# Fitting an antibody to a bacterial zinc ribbon protein

How can one binder cover an oily surface while satisfying the charges around it? This site on a bacterial putative zinc ribbon domain-containing protein mixes aromatic rings, prolines and methionines with acidic and basic side chains.

Target sequence: MEERKFCQCCGMPLDKPADAGTEANGSPSADYCRYCYQKGAFTAPDATMDDIIAFNLKFNAENGHPFGPQEEAEKMMRSWFPTLKRWQKA

Starting antibody Fv: VH: EVQLVESGGGLVQPGGSLRLSCAASGFTISNYDIHWVRQAPGKGLEWVAGIDASDGSTYYADSVKGRFTISADTSKNTAYLQMNSLRAEDTAVYYCARFIKYPPFNYDYWGQGTLVTVSS VL: DIQMTQSPSSLSASVGDRVTITCRASQFVESIILAWYQQKPGKAPKLLIYGASFLRSGVPSRFSGSGSGTDFTLTISSLQPEDFATYYCQQSYSRSLTFGQGTKVEIK

A model of the two together, with the target as the first chain:
Amino acid sequence: MEERKFCQCCGMPLDKPADAGTEANGSPSADYCRYCYQKGAFTAPDATMDDIIAFNLKFNAENGHPFGPQEEAEKMMRSWFPTLKRWQKA
Amino acid sequence: EVQLVESGGGLVQPGGSLRLSCAASGFTISNYDIHWVRQAPGKGLEWVAGIDASDGSTYYADSVKGRFTISADTSKNTAYLQMNSLRAEDTAVYYCARFIKYPPFNYDYWGQGTLVTVSS
Amino acid sequence: DIQMTQSPSSLSASVGDRVTITCRASQFVESIILAWYQQKPGKAPKLLIYGASFLRSGVPSRFSGSGSGTDFTLTISSLQPEDFATYYCQQSYSRSLTFGQGTKVEIK
């Protein structure tokens, strides 16, 4: 049974090969999406968790709420993102 | 203001075909998945198929794979379910629903359903 | 596929009762992908709880969800006449989405 995987930075589902980011050698990332991770590095290396949440909420508002209502989406990200690899403390 | 309206249900013989439509209004389907979920009389809910209208990716339950085809026409803001080789066990109310394709992954709006009866 | 098994399949209760419905997954399910729906006869399902424990806007506070891993619970703290319905849990952890078989809550 294939379990669903999520970008460990922004929560995007990695359901399709094209969703994956890239390692330095060009191979697909197992952990991060193409928007967050390219050529072995984060595209926004200095972003905080709050910055990524704010970016996602802005995208949501501008694109007809594909993540659901703003308030519900924010509540979900603030509860969930601390468990993602990028935002975990060792 | 978000609405999903199913149509195309009816009575069909085993082995027959039927095409369902799901007309969406109040949102652009390319920002979401559209799924079909069915419910046999007196039974529970069963996911059937889904489409990501932004890139045309499709997903099917094993019970319908090879017999049903989901599609979307973004210019008409409408999804379709082509059902071929219908069987008695396909008898159900067919709902289309908007699926939030980002966590928390839920169906936030549903149509009222269209009945498909497959009777020998 | 991940099987979702609800318990009980049906129950009879009186207005004012506390009702508890359980949903067990056949394998680990992250709580973020677990939802609960209410369905009344002749109507489409309606989302109650998302992410196992978050209440959908407009849903009365007598509904609550909890649990993690394989065991999840929907609770109605004081059953009301409009709560007599069938309740379904649903997982989307796998790409093959599955629902529980449903729990019918009836008037005693």

Numbering is sequential along each chain. Every structure and binding effect described here is computed rather than measured. Each mutant is built on and compared with the reference, the best design so far.

## Mutant 1

Would heavy-chain Tyr32Val with light-chain Tyr50Phe and Tyr93Leu improve on the starting design?

Result: No, a predicted setback.

Originally, heavy-chain Tyr32 hydrogen-bonds to the target backbone at Gly64 and His65, light-chain Tyr50 lies against target Glu72 and Met76, and light-chain Tyr93 bonds to target Glu3 and Arg4. Each change removes a hydroxyl, but the mutant cannot be placed reliably, so the cause is uncertain.

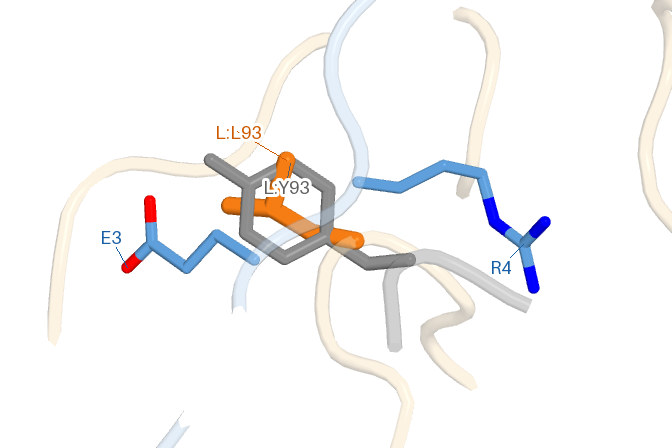
Light-chain Tyr93Leu near target Glu3 and Arg4, with the old side chain gray, the new one orange and target residues blue. In every panel, a dashed line is a polar contact in that particular model; the text counts only contacts that most of the models share.

## Mutant 2

Is heavy-chain Ile100Gly with light-chain Arg56Gln, Arg95Tyr and Leu97Phe enhancing, neutral or detrimental?

Result: Detrimental to predicted affinity.

The light-chain arginines give up salt bridges to target Glu72, Glu2 and Asp15, although the new tyrosine hydrogen-bonds to the last. Glycine in CDR-H3 loses the packing against target Phe67. These losses probably outweigh the contacts gained elsewhere.

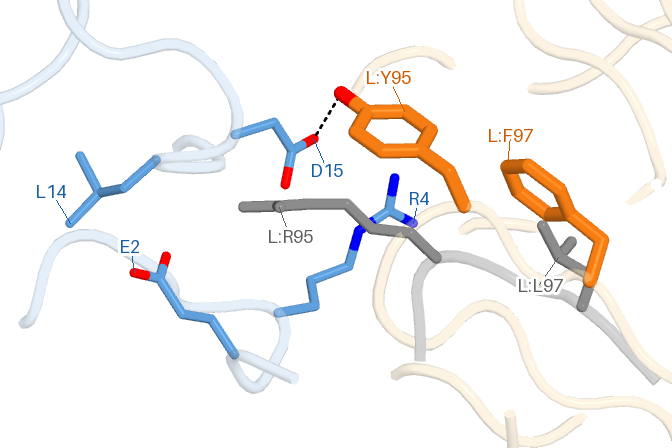
Light-chain Arg95Tyr and Leu97Phe near target Glu2, Arg4 and Asp15.

## Mutant 3

Is binding preserved, improved or reduced by heavy-chain Ile100Leu?

Result: Predicted binding is greatly improved, making this the reference.

This CDR-H3 side chain shifts from target Phe67 to Gly68. Heavy-chain Tyr102 gains target Phe59 and light-chain Ile32 gains target Phe6, while CDR-H1 loses some contacts. Leucine branches farther from the backbone than isoleucine, which may let the loop settle better against the target's rings.

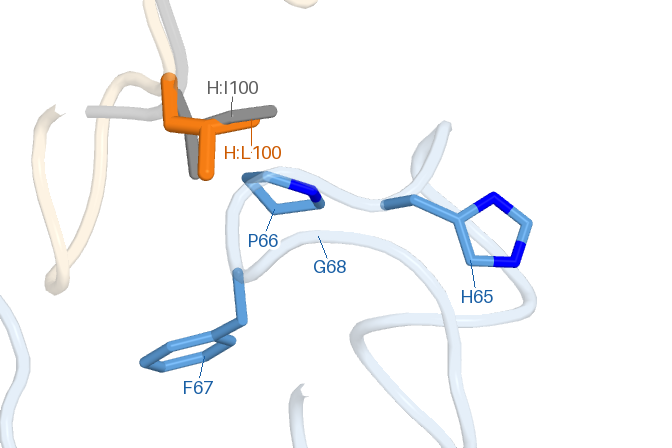
Heavy-chain Ile100Leu near target Pro66, Phe67 and Gly68.

## Mutant 4

With heavy-chain Lys101Thr and light-chain Tyr50Phe and Ser94Tyr, is binding tightened or loosened?

Result: Greatly loosened, by the look of the prediction.

Heavy-chain Lys101 and light-chain Ser94 only graze the target, whereas light-chain Tyr50, in the framework, rests on target Glu72. No dependable complex emerges. Mutant 1 shares Tyr50Phe, which casts suspicion on that change without isolating it.

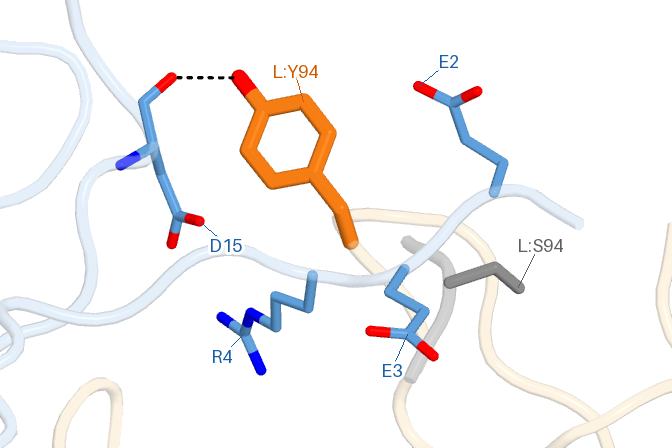
Light-chain Ser94Tyr near target Glu2, Glu3, Arg4 and Asp15.

## Mutant 5

How does light-chain Tyr93Asn change binding?

Result: It leaves predicted binding about as it is.

This CDR-L3 position loses its packing and hydrogen bond with target Glu3 but keeps its backbone-to-backbone bond with target Arg4. That bond needs no ring, which may explain the tolerance. The reference stays.

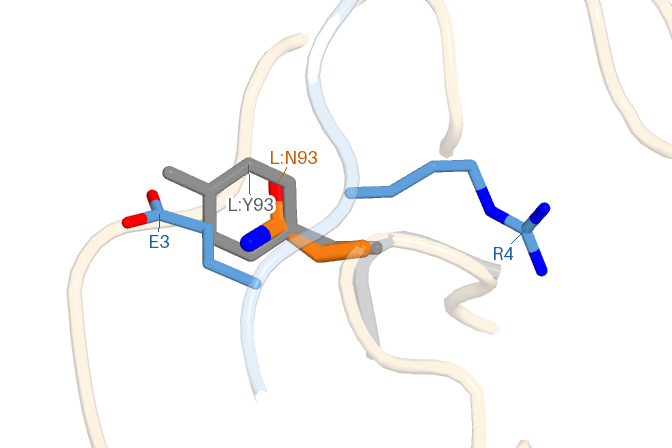
Light-chain Tyr93Asn near target Glu3 and Arg4.

## Mutant 6

Would heavy-chain Lys101Ser and Phe105Tyr with light-chain Ile33Asn and Arg56Gln improve on the reference?

Result: No, a large predicted setback.

Heavy-chain residue 105 keeps target Arg4 but loses Pro13. Neutral glutamine in CDR-L2 cannot form the salt bridge to target Glu72, which also loses light-chain Tyr50 and Ser57 as partners. Both disruptions may contribute.

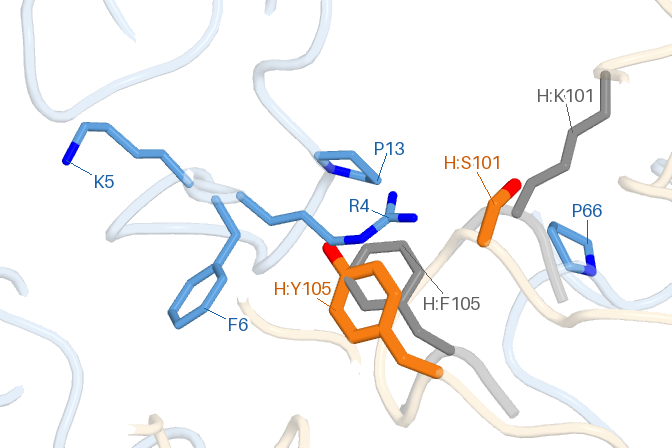
Heavy-chain Phe105Tyr and Lys101Ser near target Arg4, Phe6 and Pro13.

## Mutant 7

Are heavy-chain Tyr102Ile, Pro103Phe and Pro104Met with light-chain Arg95Ala enhancing, neutral or detrimental?

Result: Strongly detrimental to computed affinity.

The new phenylalanine reaches widely, including to target Met77 and Phe81. However, isoleucine loses target Phe59 and Pro66, methionine trades target Met76 for Glu72, and alanine drops the salt bridge to target Asp15. Removing both prolines may also leave CDR-H3 too flexible.

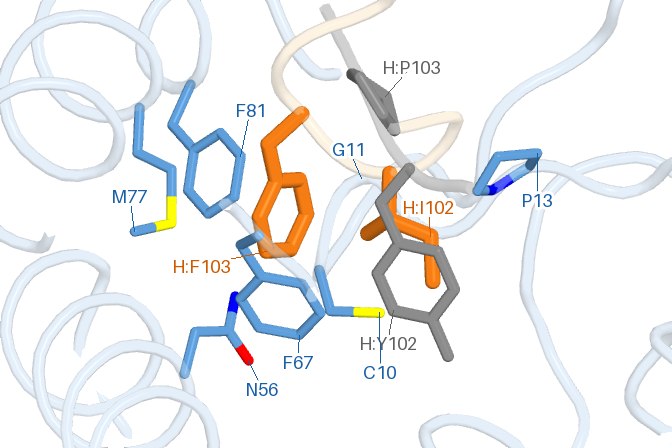
Heavy-chain Pro103Phe and Tyr102Ile near target Pro13, Phe67, Met77 and Phe81.

## Mutant 8

Is binding preserved, improved or reduced by heavy-chain Tyr32His, Ser57Thr and Tyr107Phe with light-chain Tyr93Asn?

Result: Improved in the prediction, and all these changes enter the reference.

Histidine in CDR-H1 keeps the hydrogen bond to target Gly64, threonine still skims target Lys16, and phenylalanine has no lasting contact. Asparagine behaves as in mutant 5, where it is neutral alone. The contacts do not explain the gain.

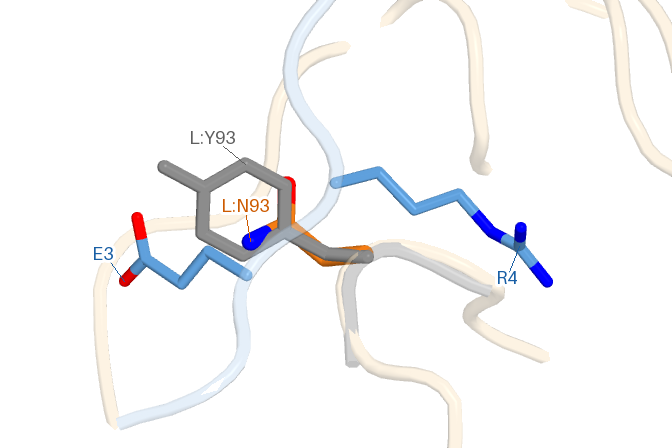
Light-chain Tyr93Asn beside target Glu3 and Arg4.

## Mutant 9

With heavy-chain Tyr59Phe and Pro103Ala and light-chain Ser96Met, is binding tightened or loosened?

Result: Loosened, as modelled.

The CDR-H3 proline nestles against target Phe6, Phe67 and Trp80, whereas alanine meets target Met76 and Trp80. Neither of the other positions steadily touches the target, so losing proline's rigid, nonpolar ring is the likeliest cause.

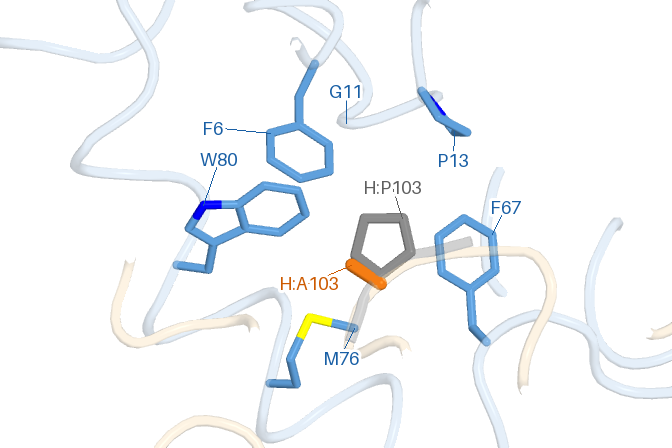
Heavy-chain Pro103Ala near target Phe6, Phe67, Met76 and Trp80.

## Mutant 10

How does light-chain Ser96Met alone change binding?

Result: Predicted binding stays about the same.

Neither side chain at this CDR-L3 position holds a target contact, though neighbouring light-chain Arg95 gains a salt bridge to target Glu2. This points to the heavy-chain changes behind mutant 9's setback. The reference stays.

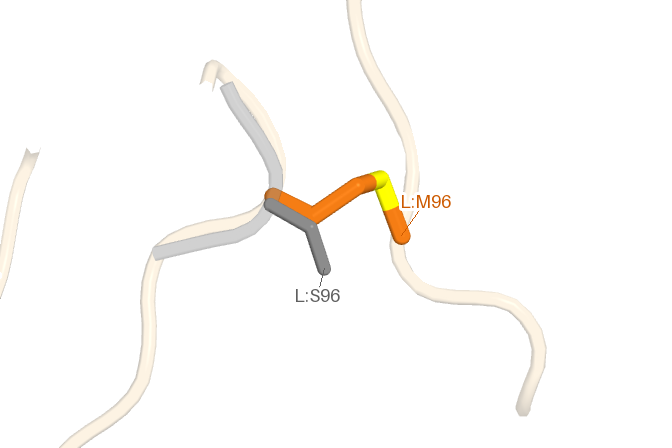
Light-chain Ser96Met, with no target residue close enough to draw.

## Mutant 11

Would heavy-chain Tyr102Trp with light-chain Ile32Tyr, Tyr50Asn and Ser94Arg improve on the reference?

Result: No, a large setback is predicted.

In the reference, heavy-chain Tyr102 fits among target Pro13, Phe59, Pro66 and Phe67, and light-chain Ile32 among target Phe6, Met76 and Trp80. Larger rings may crowd both spots, and shortening light-chain Tyr50 may release target Glu72. Without a trustworthy mutant structure, this remains conjecture.

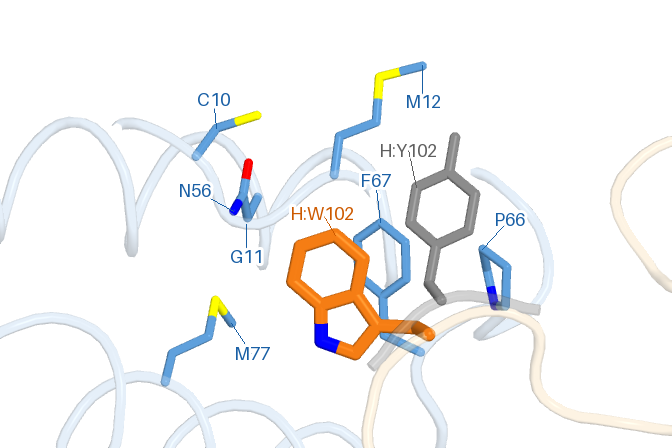
Heavy-chain Tyr102Trp near target Met12, Asn56, Pro66 and Phe67.

## Mutant 12

Are heavy-chain Thr57Asp and Pro103Gly with light-chain Leu55Met enhancing, neutral or detrimental?

Result: Strongly detrimental to predicted affinity.

Aspartate in CDR-H2 now leans on target Lys16, and methionine makes no stable contact. Glycine forfeits proline's aromatic packing, while heavy-chain Tyr102 loses target Phe59. A smaller, more flexible residue again seems to unsettle CDR-H3.

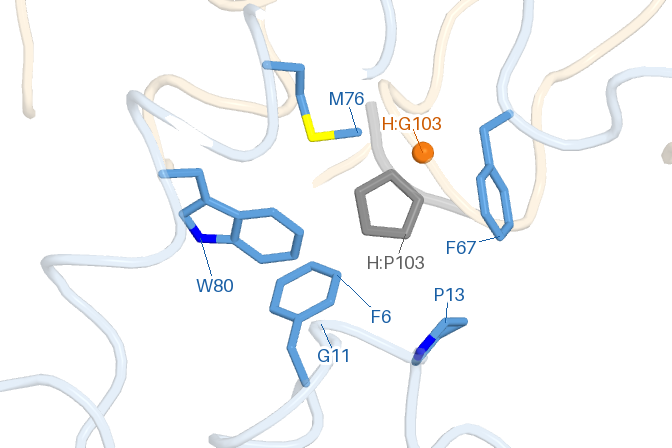
Heavy-chain Pro103Gly near target Phe6, Phe67 and Trp80.

## Mutant 13

Is binding preserved, improved or reduced by heavy-chain Asn31Gln, Phe99Tyr and Tyr102Phe with light-chain Phe54Trp?

Result: Predicted binding is reduced.

Heavy-chain Phe102 and light-chain Trp54 keep their predecessors' partners, glutamine settles on target Asn63, and the new tyrosine hydrogen-bonds to target Arg4. The cost may lie elsewhere: light-chain Tyr50 loses its hydrogen bond to target Glu72, and light-chain Arg95 its salt bridge to target Asp15.

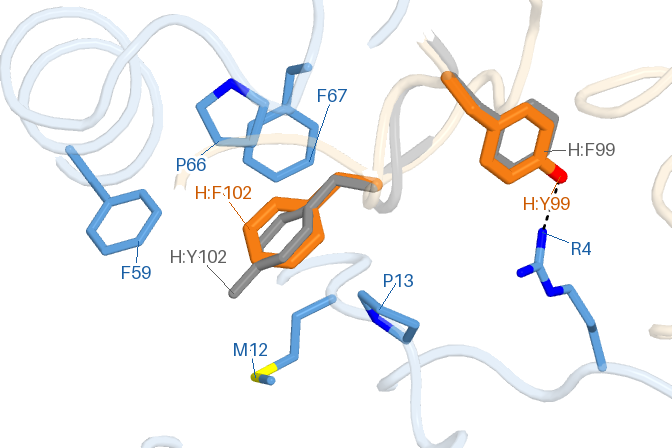
Heavy-chain Tyr102Phe and Phe99Tyr near target Arg4, Pro13, Phe59 and Phe67.

## Mutant 14

With light-chain Leu55Ile, is binding tightened or loosened?

Result: Seemingly neither, in the prediction.

This CDR-L2 position has no persistent target contact before or after, so exchanging similar nonpolar side chains probably matters little. The reference stays.

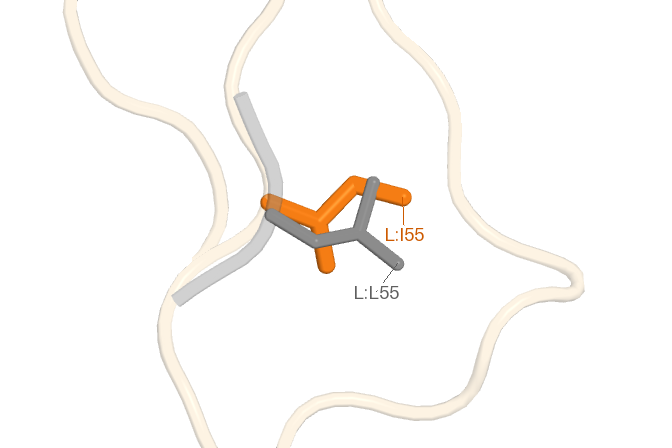
Light-chain Leu55Ile, with no target residue close enough to draw.

## Mutant 15

How does heavy-chain Tyr59Phe with light-chain Ile33Asn and Ser96Met change binding?

Result: The combination boosts predicted binding and becomes the reference.

Light-chain Met96 now meets target Met1. Asparagine in CDR-L1 merely brushes target Phe6, like isoleucine, and the CDR-H2 position still lacks a steady contact. Heavy-chain Pro103 trades target Phe67 for Pro13, and heavy-chain Pro104 gains target Met76. Repacking may explain the benefit, but Ser96Met alone is neutral and no single change earns the credit.

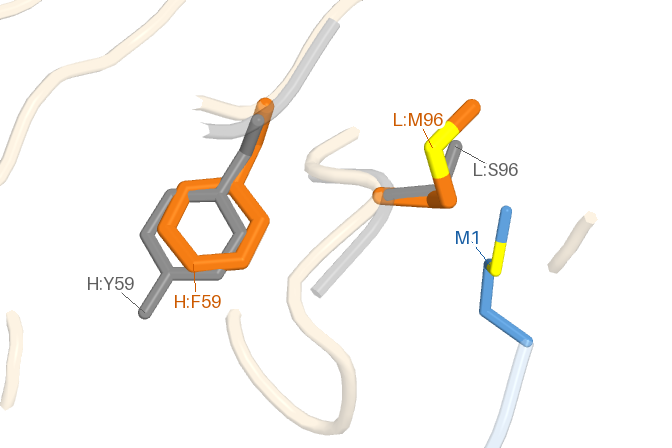
Light-chain Ser96Met and heavy-chain Tyr59Phe, shown with target Met1.

## Mutant 16

Would heavy-chain Tyr102Asn with light-chain Glu30Tyr, Ile32Ser and Asn93Thr improve on the reference?

Result: No, a large computed setback.

Light-chain Tyr30 replaces a like-charge encounter with target Glu3 by a hydrogen bond, and threonine keeps the backbone bond to target Arg4. But heavy-chain Asn102 loses target Phe59 and Pro66, and light-chain Ser32 loses target Phe6 and Met76. Small polar side chains probably cover this oily surface poorly.

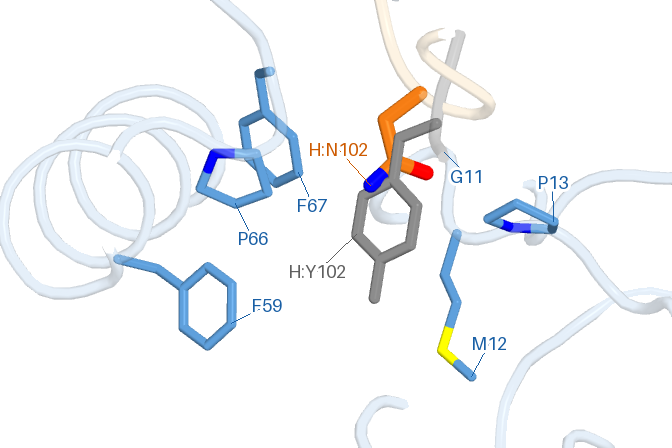
Heavy-chain Tyr102Asn near target Pro13, Phe59, Pro66 and Phe67.

## Which design comes out best?

Mutant 15 is predicted to bind far better than the start. It carries heavy-chain Tyr32His, Ser57Thr, Tyr59Phe, Ile100Leu and Tyr107Phe, with light-chain Ile33Asn, Tyr93Asn and Ser96Met.

Final sequence: VH: EVQLVESGGGLVQPGGSLRLSCAASGFTISNHDIHWVRQAPGKGLEWVAGIDASDGTTFYADSVKGRFTISADTSKNTAYLQMNSLRAEDTAVYYCARFLKYPPFNFDYWGQGTLVTVSS VL: DIQMTQSPSSLSASVGDRVTITCRASQFVESINLAWYQQKPGKAPKLLIYGASFLRSGVPSRFSGSGSGTDFTLTISSLQPEDFATYYCQQSNSRMLTFGQGTKVEIK

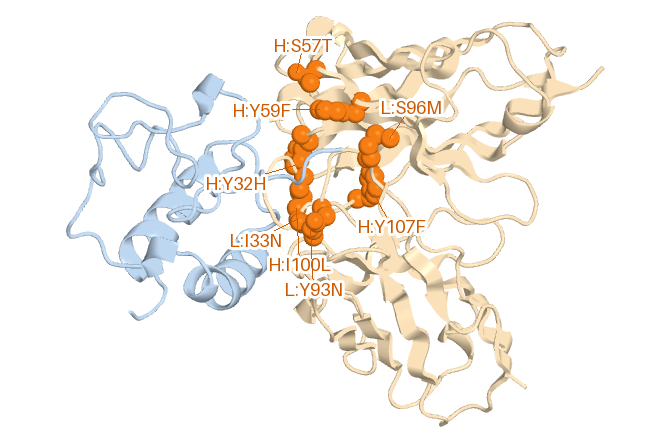
The final complex, with the target pale blue, the binder pale orange and side chains that differ from the start as orange spheres.

## What does this target want from a binder?

The predictions favor a closely fitted, largely nonpolar CDR-H3. Heavy-chain Leu100, beside target Gly68, is the only individually isolated gain. Heavy-chain Tyr102, Pro103, Pro104 and Phe105 supply rings that, with light-chain Ile32, cover target Phe6, Pro13, Phe59, Phe67, Met76 and Trp80.

Around that core, they favor complementary partners: light-chain Tyr50 and Arg56 for target Glu72, light-chain Arg95 for target Asp15, and heavy-chain Asp55 for target Lys16. Light-chain position 93 bonds through its backbone and can spare its ring.

They disfavor replacing heavy-chain Tyr102 or Pro103, replacing light-chain Ile32 or Tyr50, and neutralizing those arginines, although each warning rests on mutants with several changes.